User: The target is an Mth938-like domain-containing protein from Pseudomonadota.

Target sequence: MEISLDTGGSNLVRSYGPDRIVIGERTFRAAIVLSPEAILEDRLPRRPEELAPAHLEAVTALGPEVVLVGTGARLRFPAPEVTAPLLARGIGVEVMDTGAACRTYNVLASEGRRVVALLLLG

Starting minibinder: LLFYKKKNRFFYIVLEALKRFRRRLRRGEISGEKAERYERDADFVFRYLARRYGLPPGFDRELRRRFDSQ

Computed backbone of the complex, before any changes:
């Protein structure tokens, strides 16, 4: 079996649930910032209403063309000021439940897009 | 315009990605276990786009057929 190079094959999500996200052989039990090149576990809030613009600074630093905000088991929109700076920079932004974000991330990363996902659990 | 969503950057990027994804699947460039997972993720994302942008009932099935066709 030949494994062709998936330009976005690194850090694909294998599974997810209310309390965890599995990427490759690693299990994450708290919120993460996920990109094809890096996984950041730094001080993220548990709930979307606690998101602030500062939490997206690490996301922006990774140079995304598209950002996914996964809000846990259900879609819950963060305050508009959280995502507005991304939109002002011309970055595509979509807020969705975390399961949807994981699947969308996999499609984008597998196709070599510059995607960063901020994934909350709960 | 209420339909600026058709042209928002997320939507365009995702549609391009799905199109290339389907092409790679048809060409056998994604193998085995990965192919099955990618198909499930792609199907979900198609359905998500249909719901998000208010597409007619049955449009998900049409998108799936077009992406799954050989």
């Amino acid at each position: 079996m030949e494994i062709s190079l998936d330009t976005g094959g690194s850090n694909l999500v294998r599974s997810y649930g209310p309390d965890r996200i599995v990427i490759g052989e690693r299990t994450f039990r708290a919120a993460i910032v996920l990109s094809p090149e890096a996984i950041l576990e730094d001080r993220l809030p548990r709930r979307p209403e606690e998101l602030a613009p500062a939490h997206l600074e690490a996301v922006t630093a990774l140079g995304p063309e598209v950002v996914l905000v996964g809000t846990g088991a259900r879609l819950r929109f963060p305050a508009p000021e959280v995502t507005a700076p991304l939109l002002a920079r011309g970055i595509g932004v979509e807020v969705m439940d975390t399961g949807a974000a994981c699947r969308t991330y996999n499609v984008l990363a597998s196709e070599g897009r510059r995607v960063v996902a901020l994934l909350l659990l709960g | 315009l209420l339909f600026y969503k058709k042209k928002n950057r997320f939507f365009y990027i995702v549609l391009e990605a799905l199109k290339r994804f389907r092409r790679r699947l048809r060409r056998g460039e994604i193998s085995g276990e990965k192919a099955e997972r990618y198909e499930r993720d792609a199907d979900f994302v198609f359905r998500y786009l249909a719901r998000r942008y208010g597409l007619p009932p049955g449009f998900d099935r049409e998108l799936r057929r077009r992406f799954d066709s050989q």

All structures and binding effects here are computed by a model, not measured.

The first step is R20K/S31K/A42V/F44D. The binder's Phe44 rests on target Ala100 and Arg103, its Arg20 and Ala42 graze target Glu111 and Val107 respectively, and its Ser31 has no lasting contact. Does this variant weaken or strengthen the predicted association?

Reply: It weakens it, so the starting design remains the baseline. The new Asp44 forms a salt bridge with target Arg103, while binder Asp41 loses its own. The other substituted positions gain nothing. Giving up an aromatic surface merely to relocate a salt bridge may be a poor trade.

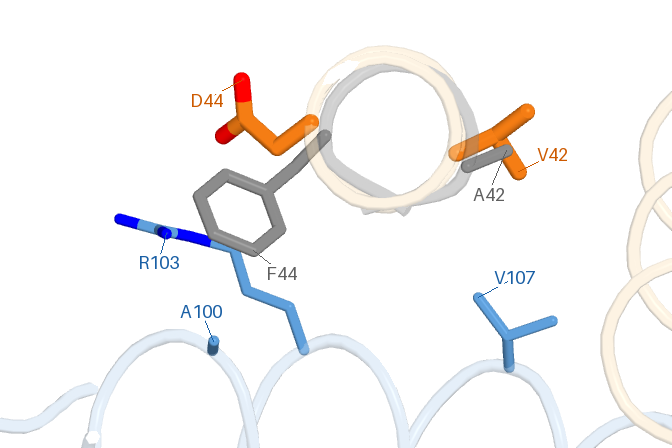
F44D and A42V beside target Ala100, Arg103 and Val107, with old side chains gray, new ones orange and target residues blue. Each close-up shows one of several predicted models, with close polar atoms joined by dashes; the text counts only contacts that most of the models share.

User: In the binder, Arg37 hydrogen-bonds to the target backbone at Val13 and Arg14, Tyr38 lies against target Leu12 and Ser110, and Glu16 and Leu18 make only glancing contacts. Is E16S/L18V/R37D/Y38R deleterious to modelled binding?

Reply: No, it is about neutral in the model, and the baseline stays. Binder Asp37 lets go of the target and Arg38 keeps target Leu12. Elsewhere, binder Asn8 gains a hydrogen bond to the backbone of target Val93, which may offset the losses.

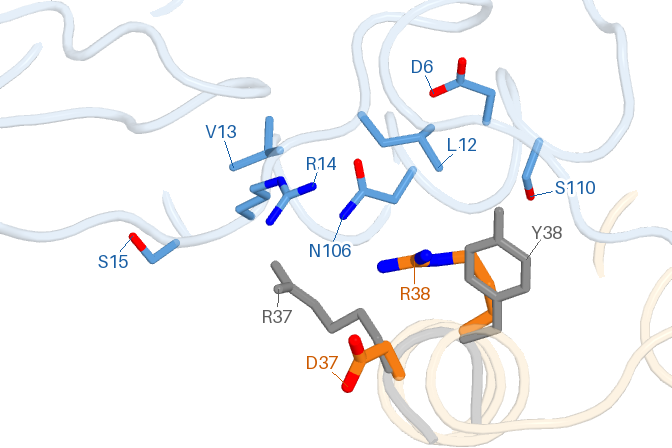
Y38R and R37D with target Leu12, Val13, Arg14 and Ser110.

User: Val14, in the binder's first helix, sits against target Leu108. Is V14T predicted to strengthen or weaken binding?

Reply: It is predicted to strengthen it, and V14T joins the baseline. Threonine is similar in size but more polar, and only brushes target Leu108. Farther away, target Glu94 gains a salt bridge from binder Lys5 and contact with binder Tyr53. A small resettling may be responsible, since the local contacts do not explain the gain.

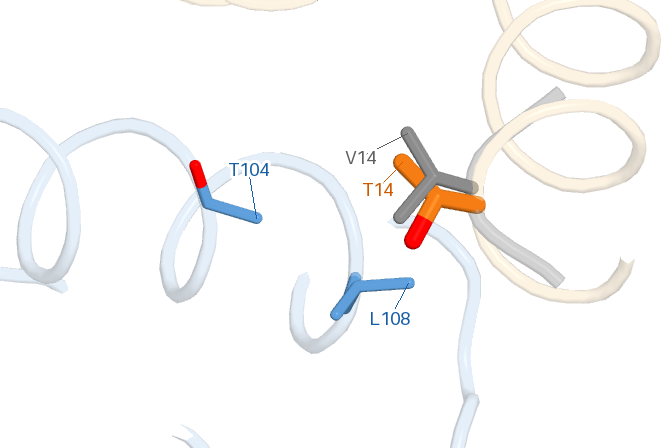
V14T beside target Thr104 and Leu108.

User: Further along that helix, Phe21 leans on target Glu111. Does F21D weaken or strengthen the computed association?

Reply: It weakens it sharply, and the model cannot place the binder reliably. A likely cause is that aspartate removes a broad nonpolar surface and brings a negative charge close to the target's glutamate.

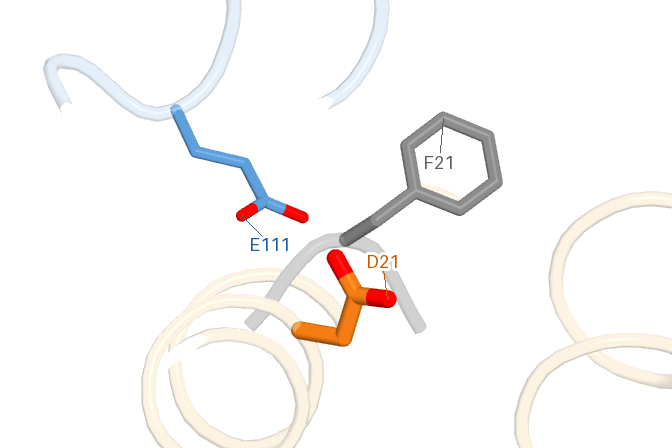
F21D beside target Glu111.

User: Asp41, in the binder's second helix, forms a salt bridge with target Arg103 and a hydrogen bond with target Asn106. Is D41H deleterious?

Reply: Yes, predicted binding suffers greatly. The binder shifts, and its His41 lies against target Thr104 and Val107 with neither polar link. Binder Arg9 also ends up near the like charge of target Arg113. The bulkier, mostly neutral ring probably cannot replace a carboxylate between these polar partners.

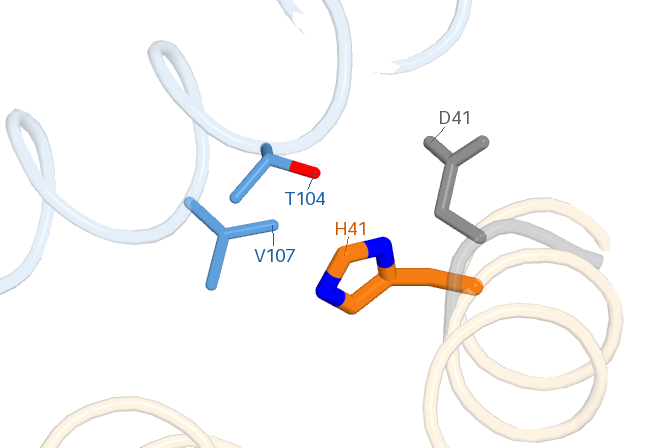
D41H with target Thr104 and Val107, the old binder overlaid on the new pose.

User: Binder Phe10, in the first helix, nestles among target Leu68, Gly92, Glu94 and Thr104. Is F10R predicted to strengthen or weaken binding?

Reply: It is predicted to weaken it severely, leaving no trustworthy arrangement of the complex. This largely nonpolar patch probably suits a phenyl ring much better than a charged group that prefers to stay in water.

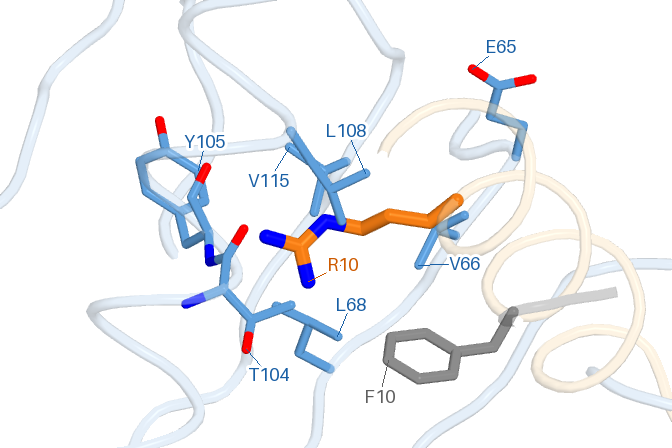
F10R overlaid on the baseline pose, near target Val66, Leu68, Thr104 and Leu108.

User: Tyr48, in the binder's second helix, hydrogen-bonds to target Glu94 and lies against both it and Met96. Does Y48Q weaken or strengthen the association?

Reply: It weakens the modelled association. Binder Gln48 loses those contacts and just skims target Ala100. Glutamine can form hydrogen bonds, but it seems to lack the reach and flat surface that let tyrosine serve both partners.

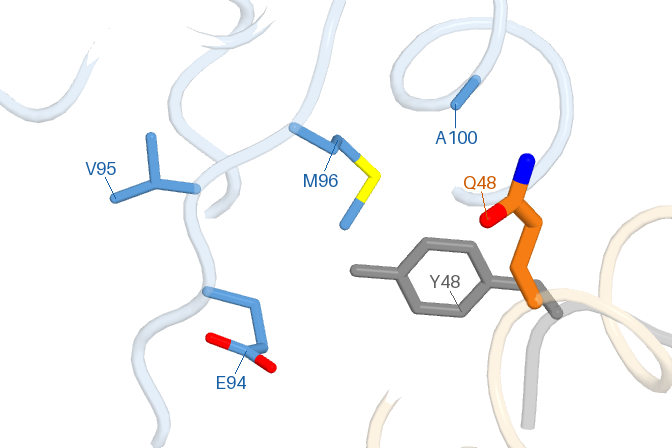
Y48Q with target Glu94, Met96 and Ala100.

User: Next comes R9F/F10M/A17K/I30F. Binder Arg9 hydrogen-bonds to the backbone of target Gly90, Phe10 covers the patch around target Leu68, Ala17 meets target Glu111, and Ile30 grazes target Asp6. Is the set deleterious?

Reply: Yes, strongly so in the prediction, which settles on no dependable pose. Losing the backbone hydrogen bond, removing the ring at position 10 or crowding the alanine's place could each contribute, but their effects cannot be separated.

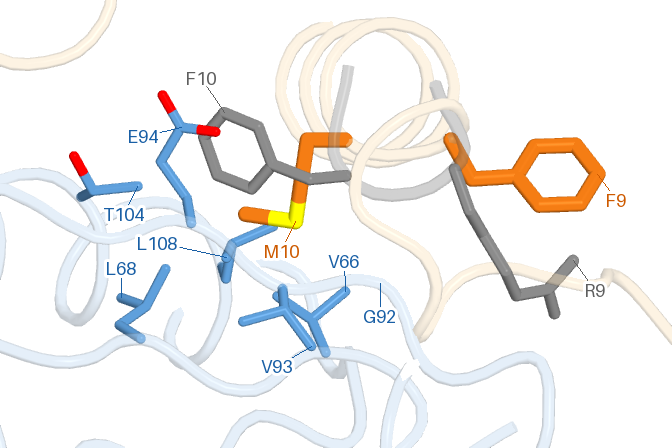
F10M and R9F overlaid on the baseline pose, near target Leu68, Gly92 and Glu94.

User: Binder Arg20 and Phe21 both rest on target Glu111, Tyr38 touches target Leu12, and Glu39 has no regular partner. Is R20S/F21L/Y38R/E39R predicted to strengthen or weaken binding?

Reply: It is predicted to strengthen it, and all four substitutions join V14T in the baseline. Target Glu111 now takes hydrogen bonds from binder Ser20 and the backbone of Leu21, while binder Leu18 and Leu21 settle against target Val107. Binder Arg38 forms a salt bridge with target Asp6 and touches target Ser110, and Arg39 stays off the interface.

Matching the acids with donors and the valine with leucines plausibly helps, though no single substitution can take the credit. Y38R also appears in the neutral second step, without that salt bridge.

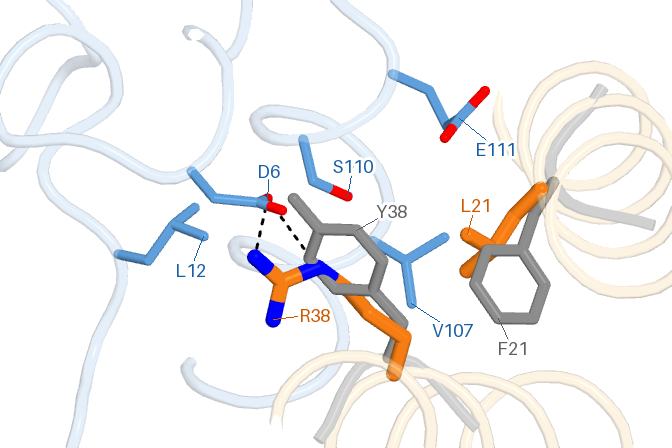
F21L and Y38R with target Asp6, Val107, Ser110 and Glu111.

User: Binder Asp41 still links to target Arg103 and Asn106. Does D41E weaken or strengthen the predicted association?

Reply: It does neither, so the baseline keeps aspartate. The longer Glu41 holds the hydrogen bond to target Asn106 and still lies against Arg103, though without the salt bridge. Set beside D41H, this suggests that an acid able to reach Asn106 matters more than the bridge itself.

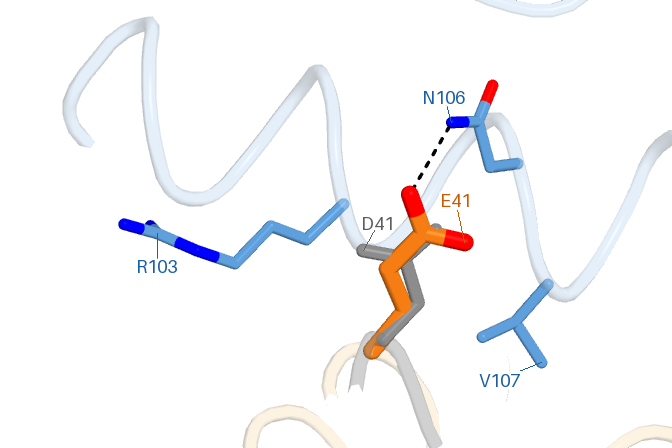
D41E with target Arg103, Asn106 and Val107.

User: Val45, in the binder's second helix, fits against Arg103, Thr104 and Val107 on a target helix. Is V45F deleterious?

Reply: Yes, computed binding falls steeply. Of those partners, Phe45 keeps only Thr104, and nearby binder Asp41 loses its polar links to target Arg103 and Asn106. The ring is probably too large for the space between the helices.

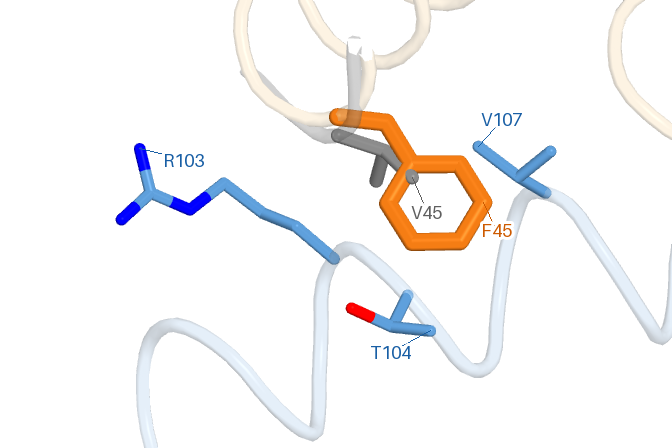
V45F against target Arg103, Thr104 and Val107.

User: Binder Thr14 brushes target Thr104 and Leu108, Glu29 is off the interface, Arg38 pairs with target Asp6, and Tyr48 engages target Glu94 and Met96. Is T14F/E29R/R38M/Y48V predicted to strengthen or weaken binding?

Reply: It is predicted to weaken it. In the binder, Phe14 makes only light contact, Arg29 and Val48 make none that lasts, and Met38 moves onto target Asn106 and Val107. The lost salt bridge and tyrosine contacts likely outweigh the new nonpolar ones.

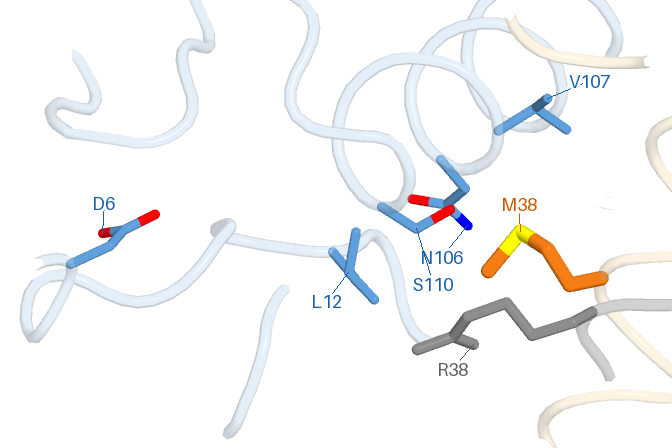
R38M with target Asp6, Asn106, Val107 and Ser110.

User: Binder Glu16 pairs with target Arg113, Ser20 and Arg24 hold target Glu111, and Phe44 covers target Ala100 and Arg103. Does E16Q/S20H/R24L/F44W weaken or strengthen the association?

Reply: It weakens the predicted association. Binder His20 and Trp44 keep their predecessors' partners, but Gln16 and Leu24 hardly reach theirs. The salt bridges at both positions vanish, as does Arg24's hydrogen bond to the backbone of target Ser110, making those losses the likelier cause.

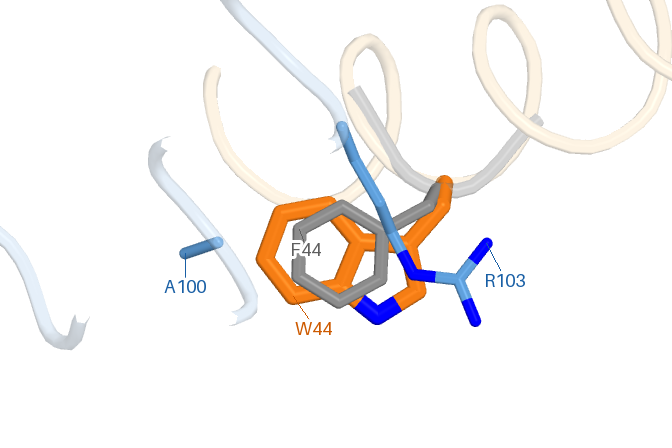
F44W beside target Ala100 and Arg103.

User: Now consider R9K/E29S/F44P/R52L. Binder Arg9 runs along target Gly90 to Gly92, Glu29 has no partner, Phe44 meets target Ala100 and Arg103, and Arg52 forms a salt bridge with target Glu94. Is this deleterious?

Reply: Yes, it is expected to be very damaging, and no reliable complex emerges. Proline may disrupt the second helix, leucine cannot form a salt bridge, and lysine has less reach than arginine. Which matters most is unresolved.

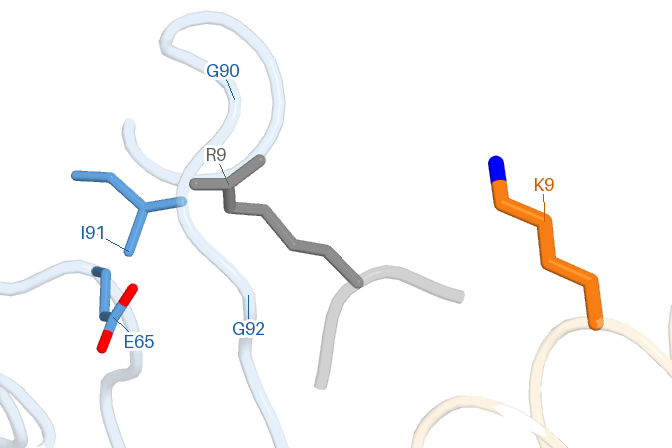
R9K overlaid on the baseline pose, near target Gly90, Ile91 and Gly92.

User: Returning to binder Val45, seated on target Arg103, Thr104 and Val107, is V45H predicted to strengthen or weaken binding?

Reply: It is predicted to weaken it greatly. His45 keeps these neighbours and even hydrogen-bonds to target Thr104, so its own contacts do not explain the drop. Together with V45F, the result suggests that a ring is too bulky here, whatever its polarity.

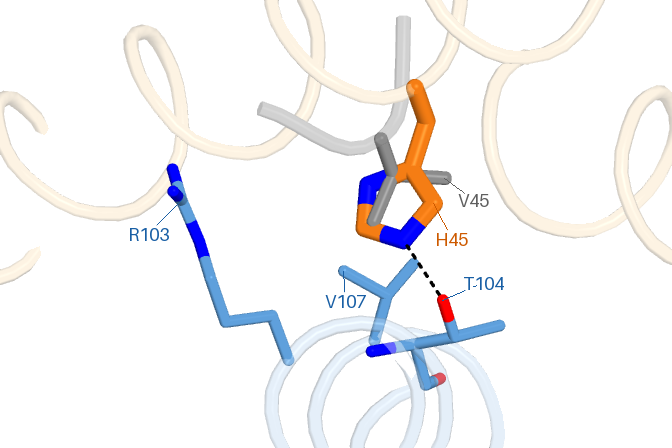
V45H against target Arg103, Thr104 and Val107.

User: Binder Lys5 pairs with target Glu94, Phe10 sits by target Leu68 and Thr104, Arg37 bonds to the backbone of target Arg14, and Phe44 covers target Ala100 and Arg103. Does K5R/F10H/R37E/F44E weaken or strengthen the association?

Reply: It weakens it in the model. Binder Arg5 and Glu37 disengage, and His10 hydrogen-bonds to target Glu94 but leaves Leu68 and Thr104. Binder Glu44 touches only target Arg103, which loses its salt bridge to binder Asp41. That echoes the first step and suggests that an acid at position 44 interferes with its neighbour.

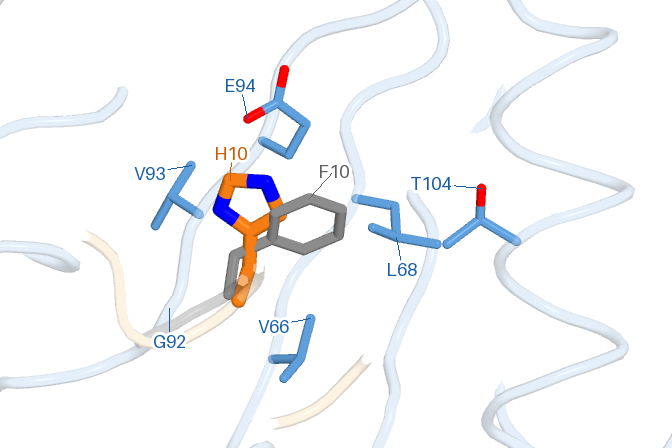
F10H with target Leu68, Gly92, Glu94 and Thr104.

User: Besides Phe10 in that patch, F10L/S20P/I30L/R37N replaces binder Ser20 and Arg37, hydrogen-bonded to target Glu111 and Arg14 respectively, and the unengaged Ile30. Is it deleterious?

Reply: Yes, predicted binding is far poorer. Binder Leu10 touches target Val66, Leu68 and Glu94 but misses Gly92 and Thr104. Binder Pro20 meets target Glu111 without a hydrogen bond, and Leu30 and Asn37 have no stable partners. Proline may distort the first helix, compounding the loss of the ring.

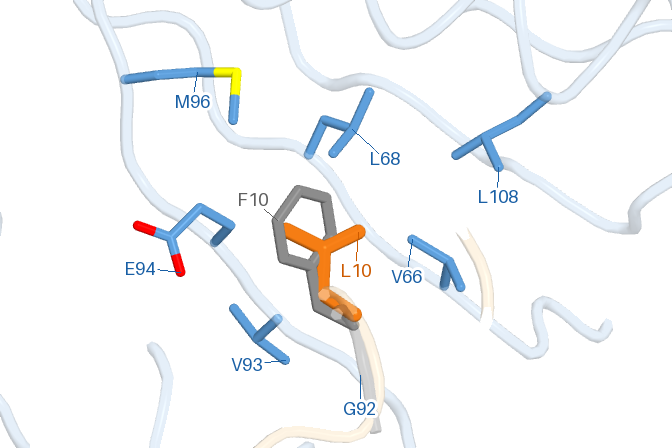
F10L with target Val66, Leu68, Gly92 and Glu94.

User: Binder Tyr48 still spans target Glu94 and Met96. Is Y48N predicted to strengthen or weaken binding?

Reply: It is predicted to weaken it. Asn48 only grazes target Met96 and Ala100, and target Glu94 also loses its salt bridge with binder Lys5. As with glutamine, a small amide seems unable to stand in for the long aromatic side chain.

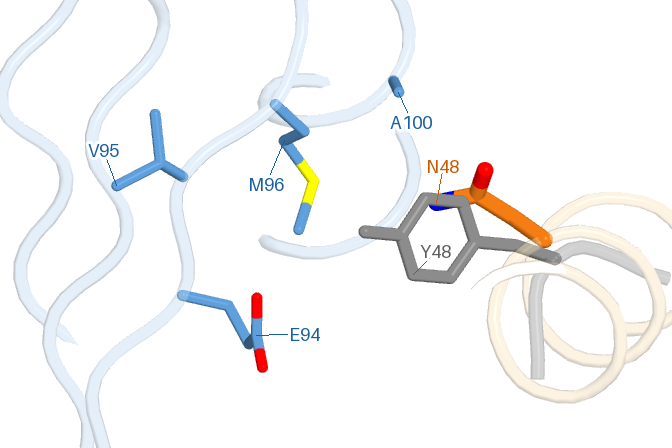
Y48N with target Glu94, Met96 and Ala100.

User: Which design is best overall?

Reply: It is the baseline carrying V14T/R20S/F21L/Y38R/E39R, which is predicted to bind better than the start and has a confidently modelled interface.

Final sequence: LLFYKKKNRFFYITLEALKSLRRRLRRGEISGEKAERRRRDADFVFRYLARRYGLPPGFDRELRRRFDSQ

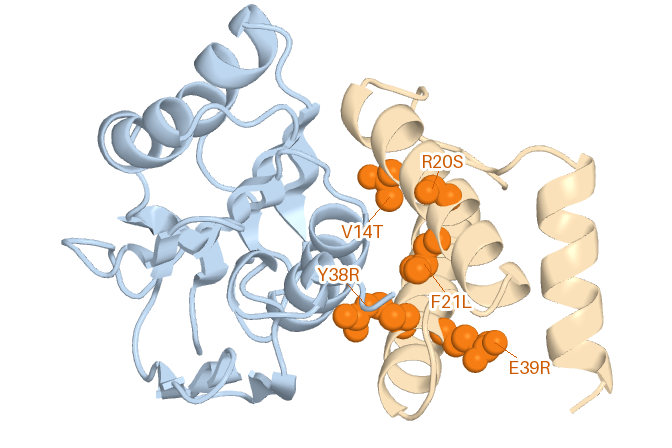
The whole final complex, with the target pale blue, the binder pale orange and side chains that differ from the start as orange spheres.

User: What does this target want from a binder?

Reply: On the binder's first helix, the predictions favor phenylalanine at position 10 for the patch around target Leu68, and threonine over valine at 14. They also favor a nonpolar residue at 21 near target Val107, with donors such as binder Ser20 and Arg24 around target Glu111.

On the second helix, they favor an acid at 41 facing target Arg103 and Asn106, a compact valine at 45, and tyrosine at 48 reaching target Glu94 and Met96. Support for an aromatic residue at 44, and for arginines at 9, 38 and 52 facing target Gly90, Asp6 and Glu94, comes only from grouped substitutions, as it does for positions 20 and 24.

The predictions argue against arginine at 10, aspartate at 21, histidine at 41, rings at 45 and small amides at 48. Less certainly, they disfavor acids at 44 and proline within either helix.